The starting design was a 91-residue minibinder that lay against its target, a cyclophilin-like domain-containing protein from Prevotella sp. KH2C16, mainly through its second helix.

Target sequence: MAQTKILVTVGGKSFTAALADNSTASAFEALLPLTLDMAELNGNEKYNYMSRSLPTNTIHPNTIQEGDIMLYGSTCVVLFYKTFSTSYAYSCIGRIDNASGLASALGRGSATVSFSLLTTGVPAATAKPVSGKVYNLEGQEMEHPREGVYIVDGKKCVIR

Starting binder sequence: MKLNVDIDDFGVKSEALYKFFEYALKQGEEKFAEIKRLKDEGASKQKIMEMKRDFIPEMYEKFMKYRSENGLSEENVQLYLKFMHKIMEQQ

This is the structural model for those sequences.
Amino acid sequence: MAQTKILVTVGGKSFTAALADNSTASAFEALLPLTLDMAELNGNEKYNYMSRSLPTNTIHPNTIQEGDIMLYGSTCVVLFYKTFSTSYAYSCIGRIDNASGLASALGRGSATVSFSLLTTGVPAATAKPVSGKVYNLEGQEMEHPREGVYIVDGKKCVIR
Amino acid sequence: MKLNVDIDDFGVKSEALYKFFEYALKQGEEKFAEIKRLKDEGASKQKIMEMKRDFIPEMYEKFMKYRSENGLSEENVQLYLKFMHKIMEQQ
Repeated sequence: MAQTKILVTVGGKSFTAALADNSTASAFEALLPLTLDMAELNGNEKYNYMSRSLPTNTIHPNTIQEGDIMLYGSTCVVLFYKTFSTSYAYSCIGRIDNASGLASALGRGSATVSFSLLTTGVPAATAKPVSGKVYNLEGQEMEHPREGVYIVDGKKCVIR
Repeated sequence: MKLNVDIDDFGVKSEALYKFFEYALKQGEEKFAEIKRLKDEGASKQKIMEMKRDFIPEMYEKFMKYRSENGLSEENVQLYLKFMHKIMEQQ
């Protein structure tokens, strides 16, 4: 099965992420593009209680990995930026491909995080922080790409 | 009182929402006092993190029940979420 990729943008940086293959992630995908003002908790995670509920597929991960995107309950999207042991249950939404630089981009306190579709024939191999750079078709670097066609890690990508 | 959060800063127009904000602020003050007491008694960092993590959904569930009972709008939900975020920033 082809893995759906999305773009996570925060702090002037963009990260690719793979969505989980479940109904929770599919419903999350249907909400994109989505911009969330995410609150800080414990130096581990940013979270947002959405106005929409998603179907749940609750699991006990036992260990959260930096870059995990999870749903707590049915409305709370959580973006984790530290690896730690947990007793809590979540539904899996996805995971940042390469979380290097994610914590720095999220910063302290609250963060505005945008989630958008990355629909292309190009693999999302550009999750590295250095390769988080996005270029337009003229070769110019874009710090805050909007919807459109771009070059990411030498390949065409569509941001929706 | 103990938390530096002023309900009037949030532009609440619903009397029902205002009353819930008063309740939520009191709950936040009591929770943070409990956290401080447990820290002074030697509670682990993990225990304290879990208490904060548990408090947020507990209050969210109470708010959503209250919303249903009082017919609060989506705008009021957004105000509540901002208010709760401000409370959690006090730690």

All structures and binding effects described here were computed, not measured. Along that helix, M49 met target N42, E50 and D54 engaged target Y88, and R53 formed a salt bridge with target E45. Further on, I56, P57 and Y60 rested on a patch made of target L41, Y47, Y49 and Y72. From the third helix, L81 reached target Y49 and H85 target A39.

The first round, M49→I + I56→E + L81→E, gave a large predicted loss, with no reliable pose. Both glutamates replaced hydrophobic side chains lying against target Y49, so burying charge was a plausible cause, though the branched isoleucine beside target N42 may have contributed.

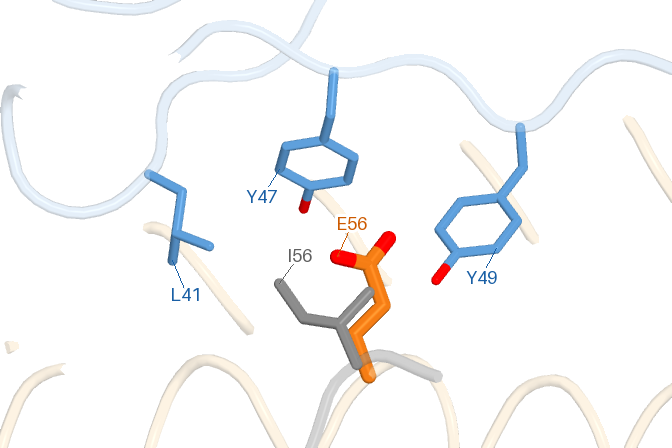
I56→E laid onto the earlier pose near target L41, Y47 and Y49, with the old side chain gray, the new one orange and target residues blue. Only one of the repeated predictions is pictured each time, with dashes for its possible hydrogen bonds; the text counts only contacts that most of the models share.

In round two, M49→Q was predicted to strengthen binding greatly. Glutamine kept methionine's packing and main-chain hydrogen bond to target N42, and added hydrogen bonds to that residue's backbone and to target N44. An amide of similar reach probably suited this polar spot better than a thioether. The variant became the incumbent.

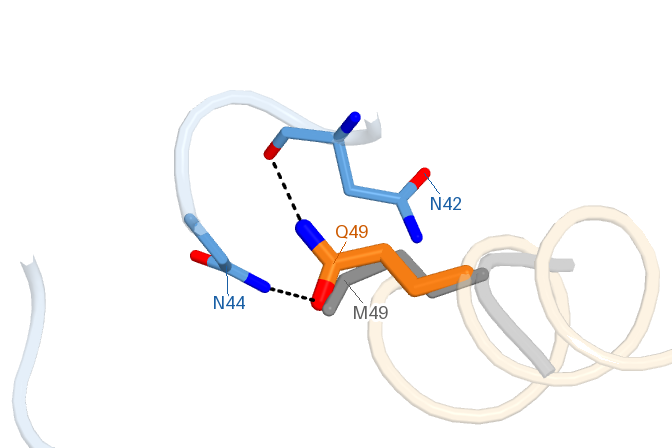
M49→Q beside target N42 and N44.

With L81→Y, the modelled interface deteriorated sharply. Tyrosine packed against target Y49 as leucine had, while binder R53 lost a contact with target F84. The larger ring may have fitted poorly, but the contacts offered no clear explanation.

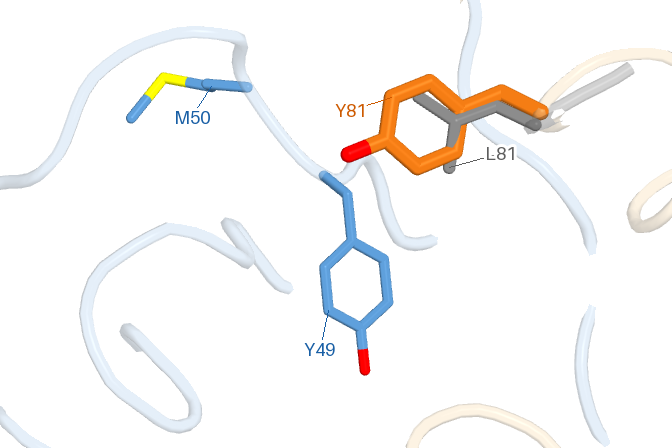
L81→Y with target Y49 and M50.

K36→R + Q49→M + I56→P was expected to be a much weaker binder and could not be placed with confidence. K36 had made no lasting target contact, but restoring methionine removed the amide that bonded to target N42 and N44. Proline probably also distorted the helix where I56 had met the target's tyrosines.

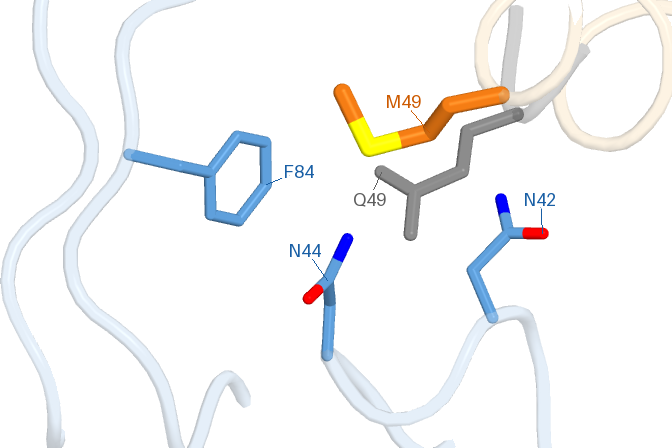
Q49→M laid onto the earlier pose near target N42, N44 and F84.

Round five combined Q49→H + I56→A + Y60→H, for a large predicted loss and an uncertain pose. Alanine removed most of a hydrophobic side chain, and histidine may have been unable to reproduce the hydrogen bonds of Q49 or the one Y60 made to target T75 in the incumbent.

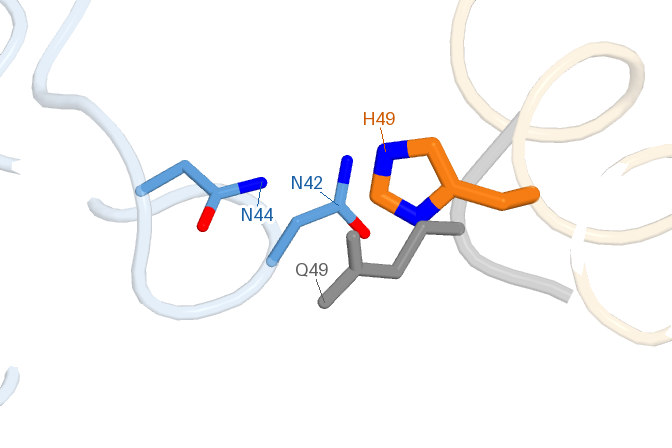
Q49→H next to target N42 and N44.

K52→S + P57→F + Y60→I was predicted to weaken binding considerably. Serine, like lysine, only grazed target L41 and N42. Phenylalanine extended proline's contact with target Y72 to target Y49 and Y88, while binder D54 traded its packing on target Y88 for a main-chain hydrogen bond. Isoleucine still touched target Y49 but could not bond to target T75. Broader aromatic contact at position 57 was therefore not enough in this combination.

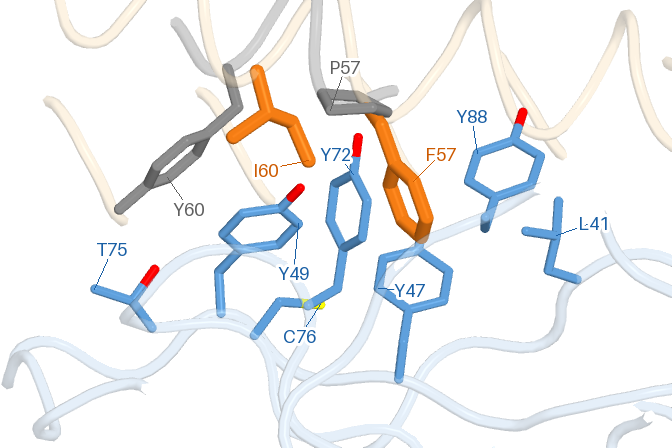
P57→F and Y60→I among target L41, Y47, Y49, Y72, T75, C76 and Y88.

E50→D + D54→E + Y60→H made the modelled interface much worse. The acidic swaps preserved charge but altered reach: D50 scarcely met target Y88, and E54 hydrogen-bonded to it through the main chain without aspartate's packing. Histidine stayed against target Y49 but lost the bond to target T75. Any of these could have mattered.

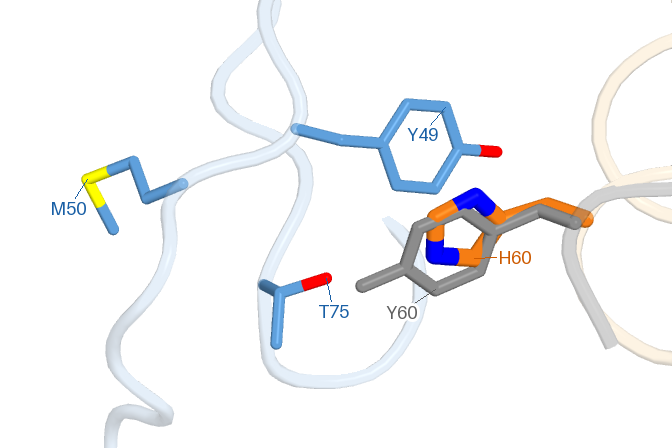
Y60→H with target Y49, M50 and T75.

In round eight, E50→A alone produced a large predicted loss. Glutamate had packed against target Y88 and hydrogen-bonded to it through the main chain, whereas alanine hardly reached it. As with aspartate, the shorter side chain seemed unable to hold this target loop.

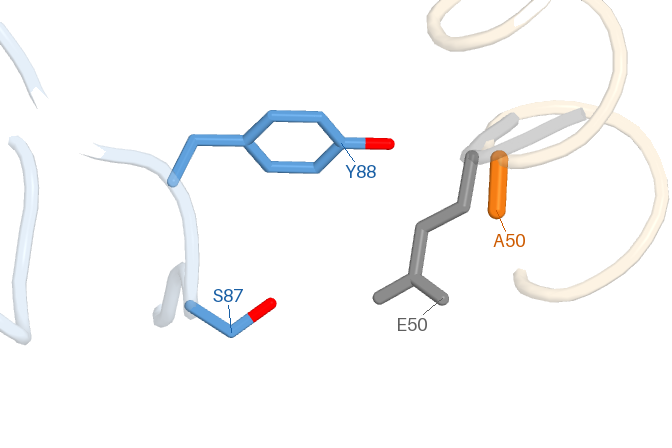
E50→A near target S87 and Y88.

D8→N left predicted binding essentially unchanged and was not kept. Neither side chain at this loop position made steady contact with the target. Binder R53 again let go of target F84, suggesting that this contact was dispensable and an unlikely explanation for the L81→Y result.

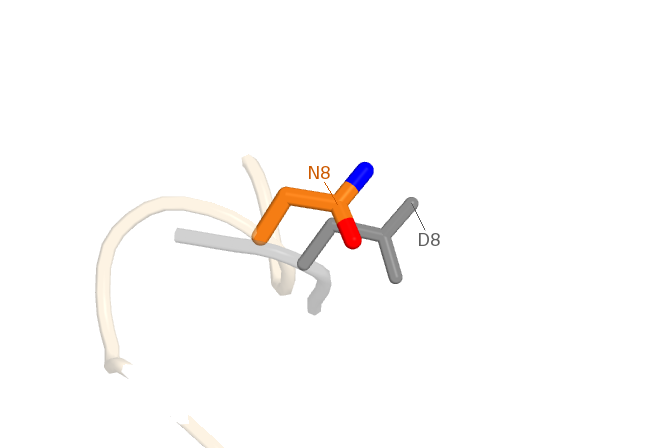
D8→N, with no target residue close enough to be drawn.

Next came E74→H, expected to be a far weaker binder, with no dependable pose. E74, in the third helix, had only brushed target S51, so direct contacts did not account for the effect. Its charge or its role within the binder may have mattered.

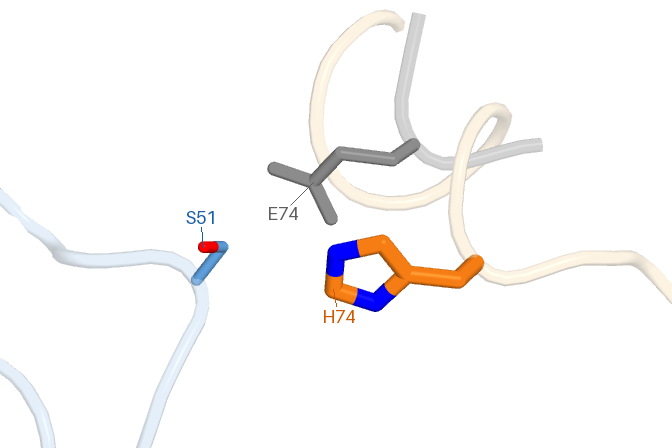
E74→H near target S51.

Round eleven, R53→E + I56→T + Y60→K, brought a steep predicted loss and left the pose unresolved. Reversing the charge at position 53 would set an acid against target E45, arginine's salt-bridge partner. Threonine and lysine also offered less hydrophobic or aromatic surface to target Y49.

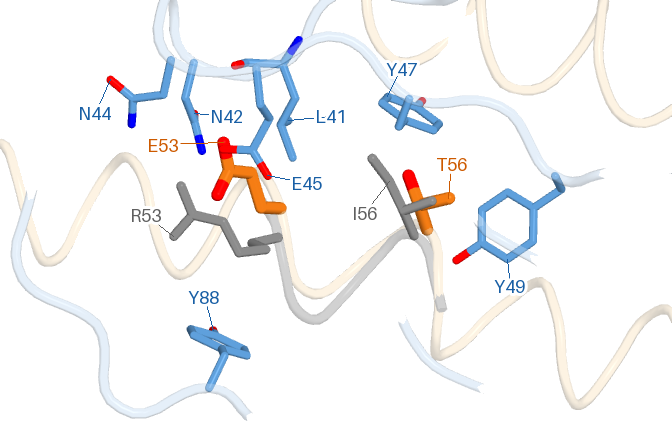
R53→E and I56→T laid onto the earlier pose among target L41, N42, N44, E45, Y47, Y49 and Y88.

Y60→F was predicted to weaken binding markedly. The ring still packed on target Y49, but the hydrogen bond to target T75 disappeared, as did the apparently dispensable contact between binder R53 and target F84. Since only a hydroxyl was removed, the T75 bond was the likeliest cause, consistent with its loss in the isoleucine and histidine variants.

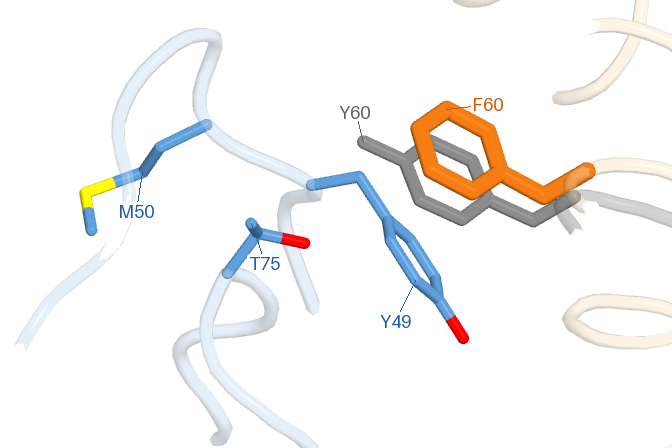
Y60→F beside target Y49, M50 and T75.

K19→E + I56→L + P57→Q gave a clear predicted gain. Position 19 stayed out of steady contact. Leucine kept target Y47 and Y49 while releasing target L41, and glutamine retained the packing on target Y72 and added a hydrogen bond to target Y49. Replacing proline may also have relaxed the helix.

Elsewhere, E50 gained hydrogen bonding to target S87 and H85 to target S110, while R53 picked up target Y72 and left target F84. Q49 gave up its bond to target N44. No single substitution could be credited, and all three were carried into the new incumbent.

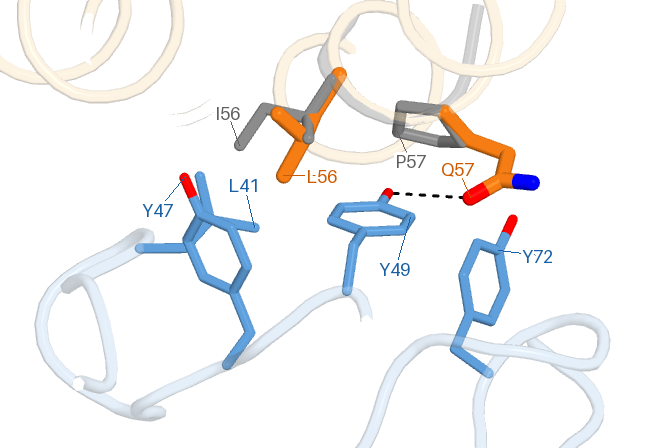
I56→L and P57→Q with target L41, Y47, Y49 and Y72.

Against that incumbent, Q49→V + E50→N + L56→G was expected to bind far more weakly, and its placement was uncertain. Valine had no amide for the backbone of target N42, and asparagine had less reach toward target S87 and Y88. Glycine removed the packing on target Y47 and Y49 and probably loosened the helix.

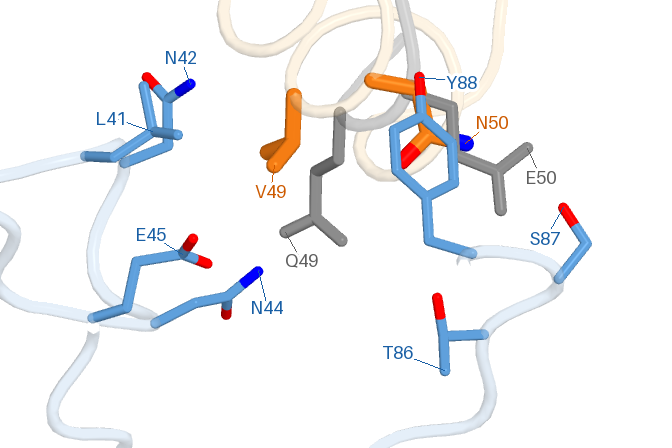
Q49→V and E50→N among target L41, N42, N44, E45, T86, S87 and Y88.

In round fifteen, R53→Q + Y60→Q + E74→D led to a large predicted loss without a trustworthy pose. Neutral glutamine could not replace the salt bridge to target E45, nor the ring lying on target Y49. The effect of shortening E74 could not be separated from these.

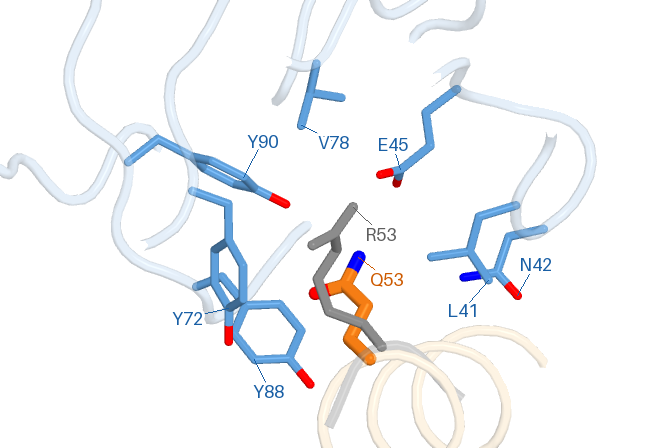
R53→Q laid onto the earlier pose near target L41, N42, E45, Y72, V78, Y88 and Y90.

The modelled interface deteriorated severely with R53→I + E74→K + L81→F, and no convincing pose emerged. Isoleucine could not pair with target E45, and lysine reversed a charge near target S51. Phenylalanine put a ring at position 81, where tyrosine alone had already fared poorly.

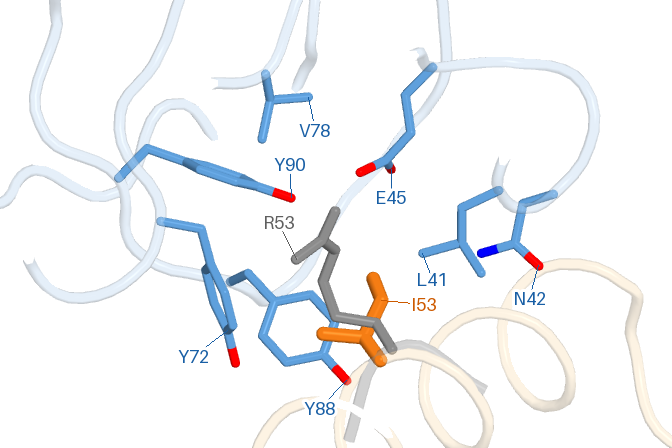
R53→I laid onto the earlier pose near target L41, N42, E45, Y72, V78, Y88 and Y90.

E50→M + L56→F + H85→I was predicted to weaken binding greatly, leaving the binder's position in doubt. It removed the polar groups that had bonded to target S87 and S110, and phenylalanine may have crowded target Y47 and Y49.

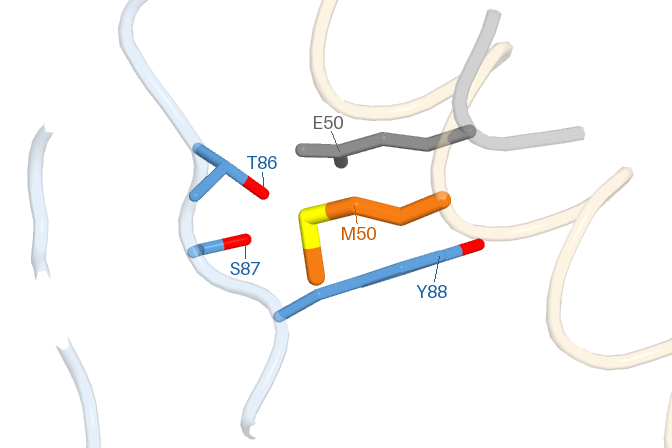
E50→M next to target T86, S87 and Y88.

Round eighteen, L56→F + Q57→F + E74→R, gave a large predicted loss and no settled pose. Adjacent rings may have overfilled the tyrosine patch, and F57 could not make glutamine's hydrogen bond to target Y49. Arginine also reversed the charge at position 74, which had proved sensitive on its own.

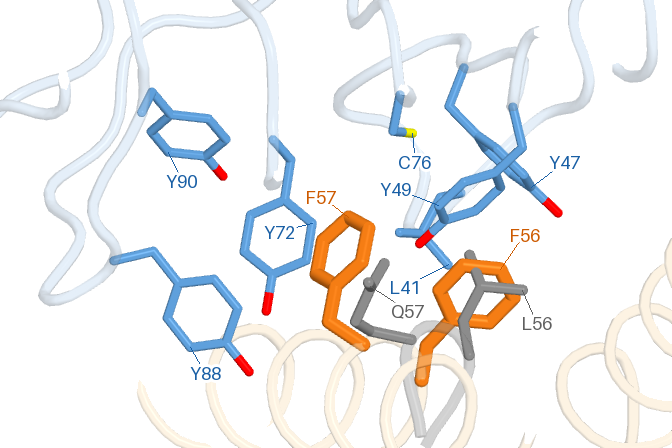
Q57→F and L56→F among target L41, Y47, Y49, Y72, C76, Y88 and Y90.

The best design overall came from round thirteen and carried K19→E + M49→Q + I56→L + P57→Q. Its interface was modelled with confidence, and it was expected to be a much stronger binder than the starting design.

Final binder sequence: MKLNVDIDDFGVKSEALYEFFEYALKQGEEKFAEIKRLKDEGASKQKIQEMKRDFLQEMYEKFMKYRSENGLSEENVQLYLKFMHKIMEQQ

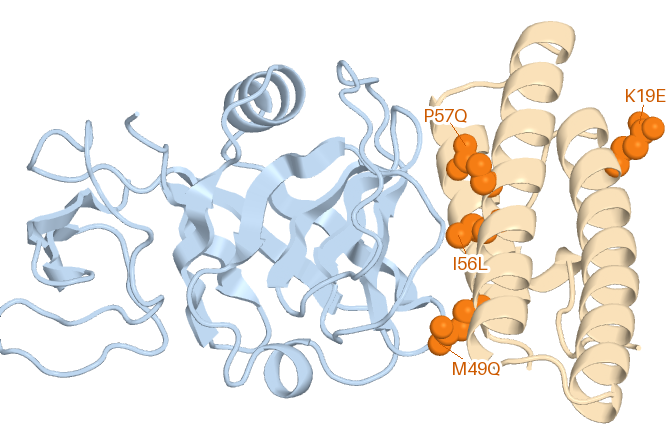
The whole final complex, with the target pale blue, the binder pale orange and side chains that differ from the start as orange spheres.

For this target, the predictions favor a helix that combines moderate hydrophobic packing with well-placed polar groups. Single substitutions support glutamine at position 49 for target N42, a full-length glutamate at 50 for the target S87–Y88 loop, and tyrosine at 60, with its ring on target Y49 and its hydroxyl at target T75. They also favor leucine over tyrosine at 81 and, for unclear reasons, glutamate over histidine at 74.

With less certainty, because these positions changed only in combinations, the models favor arginine at 53 opposite target E45, aspartate at 54 against target Y88, leucine at 56 and glutamine at 57 on the tyrosine patch, and histidine at 85 near target A39 and S110. They argue against shortening E50, removing the Y60 hydroxyl or the R53 charge, placing charged, tiny or helix-breaking residues at 56, and adding aromatic bulk at 56, 57 or 81.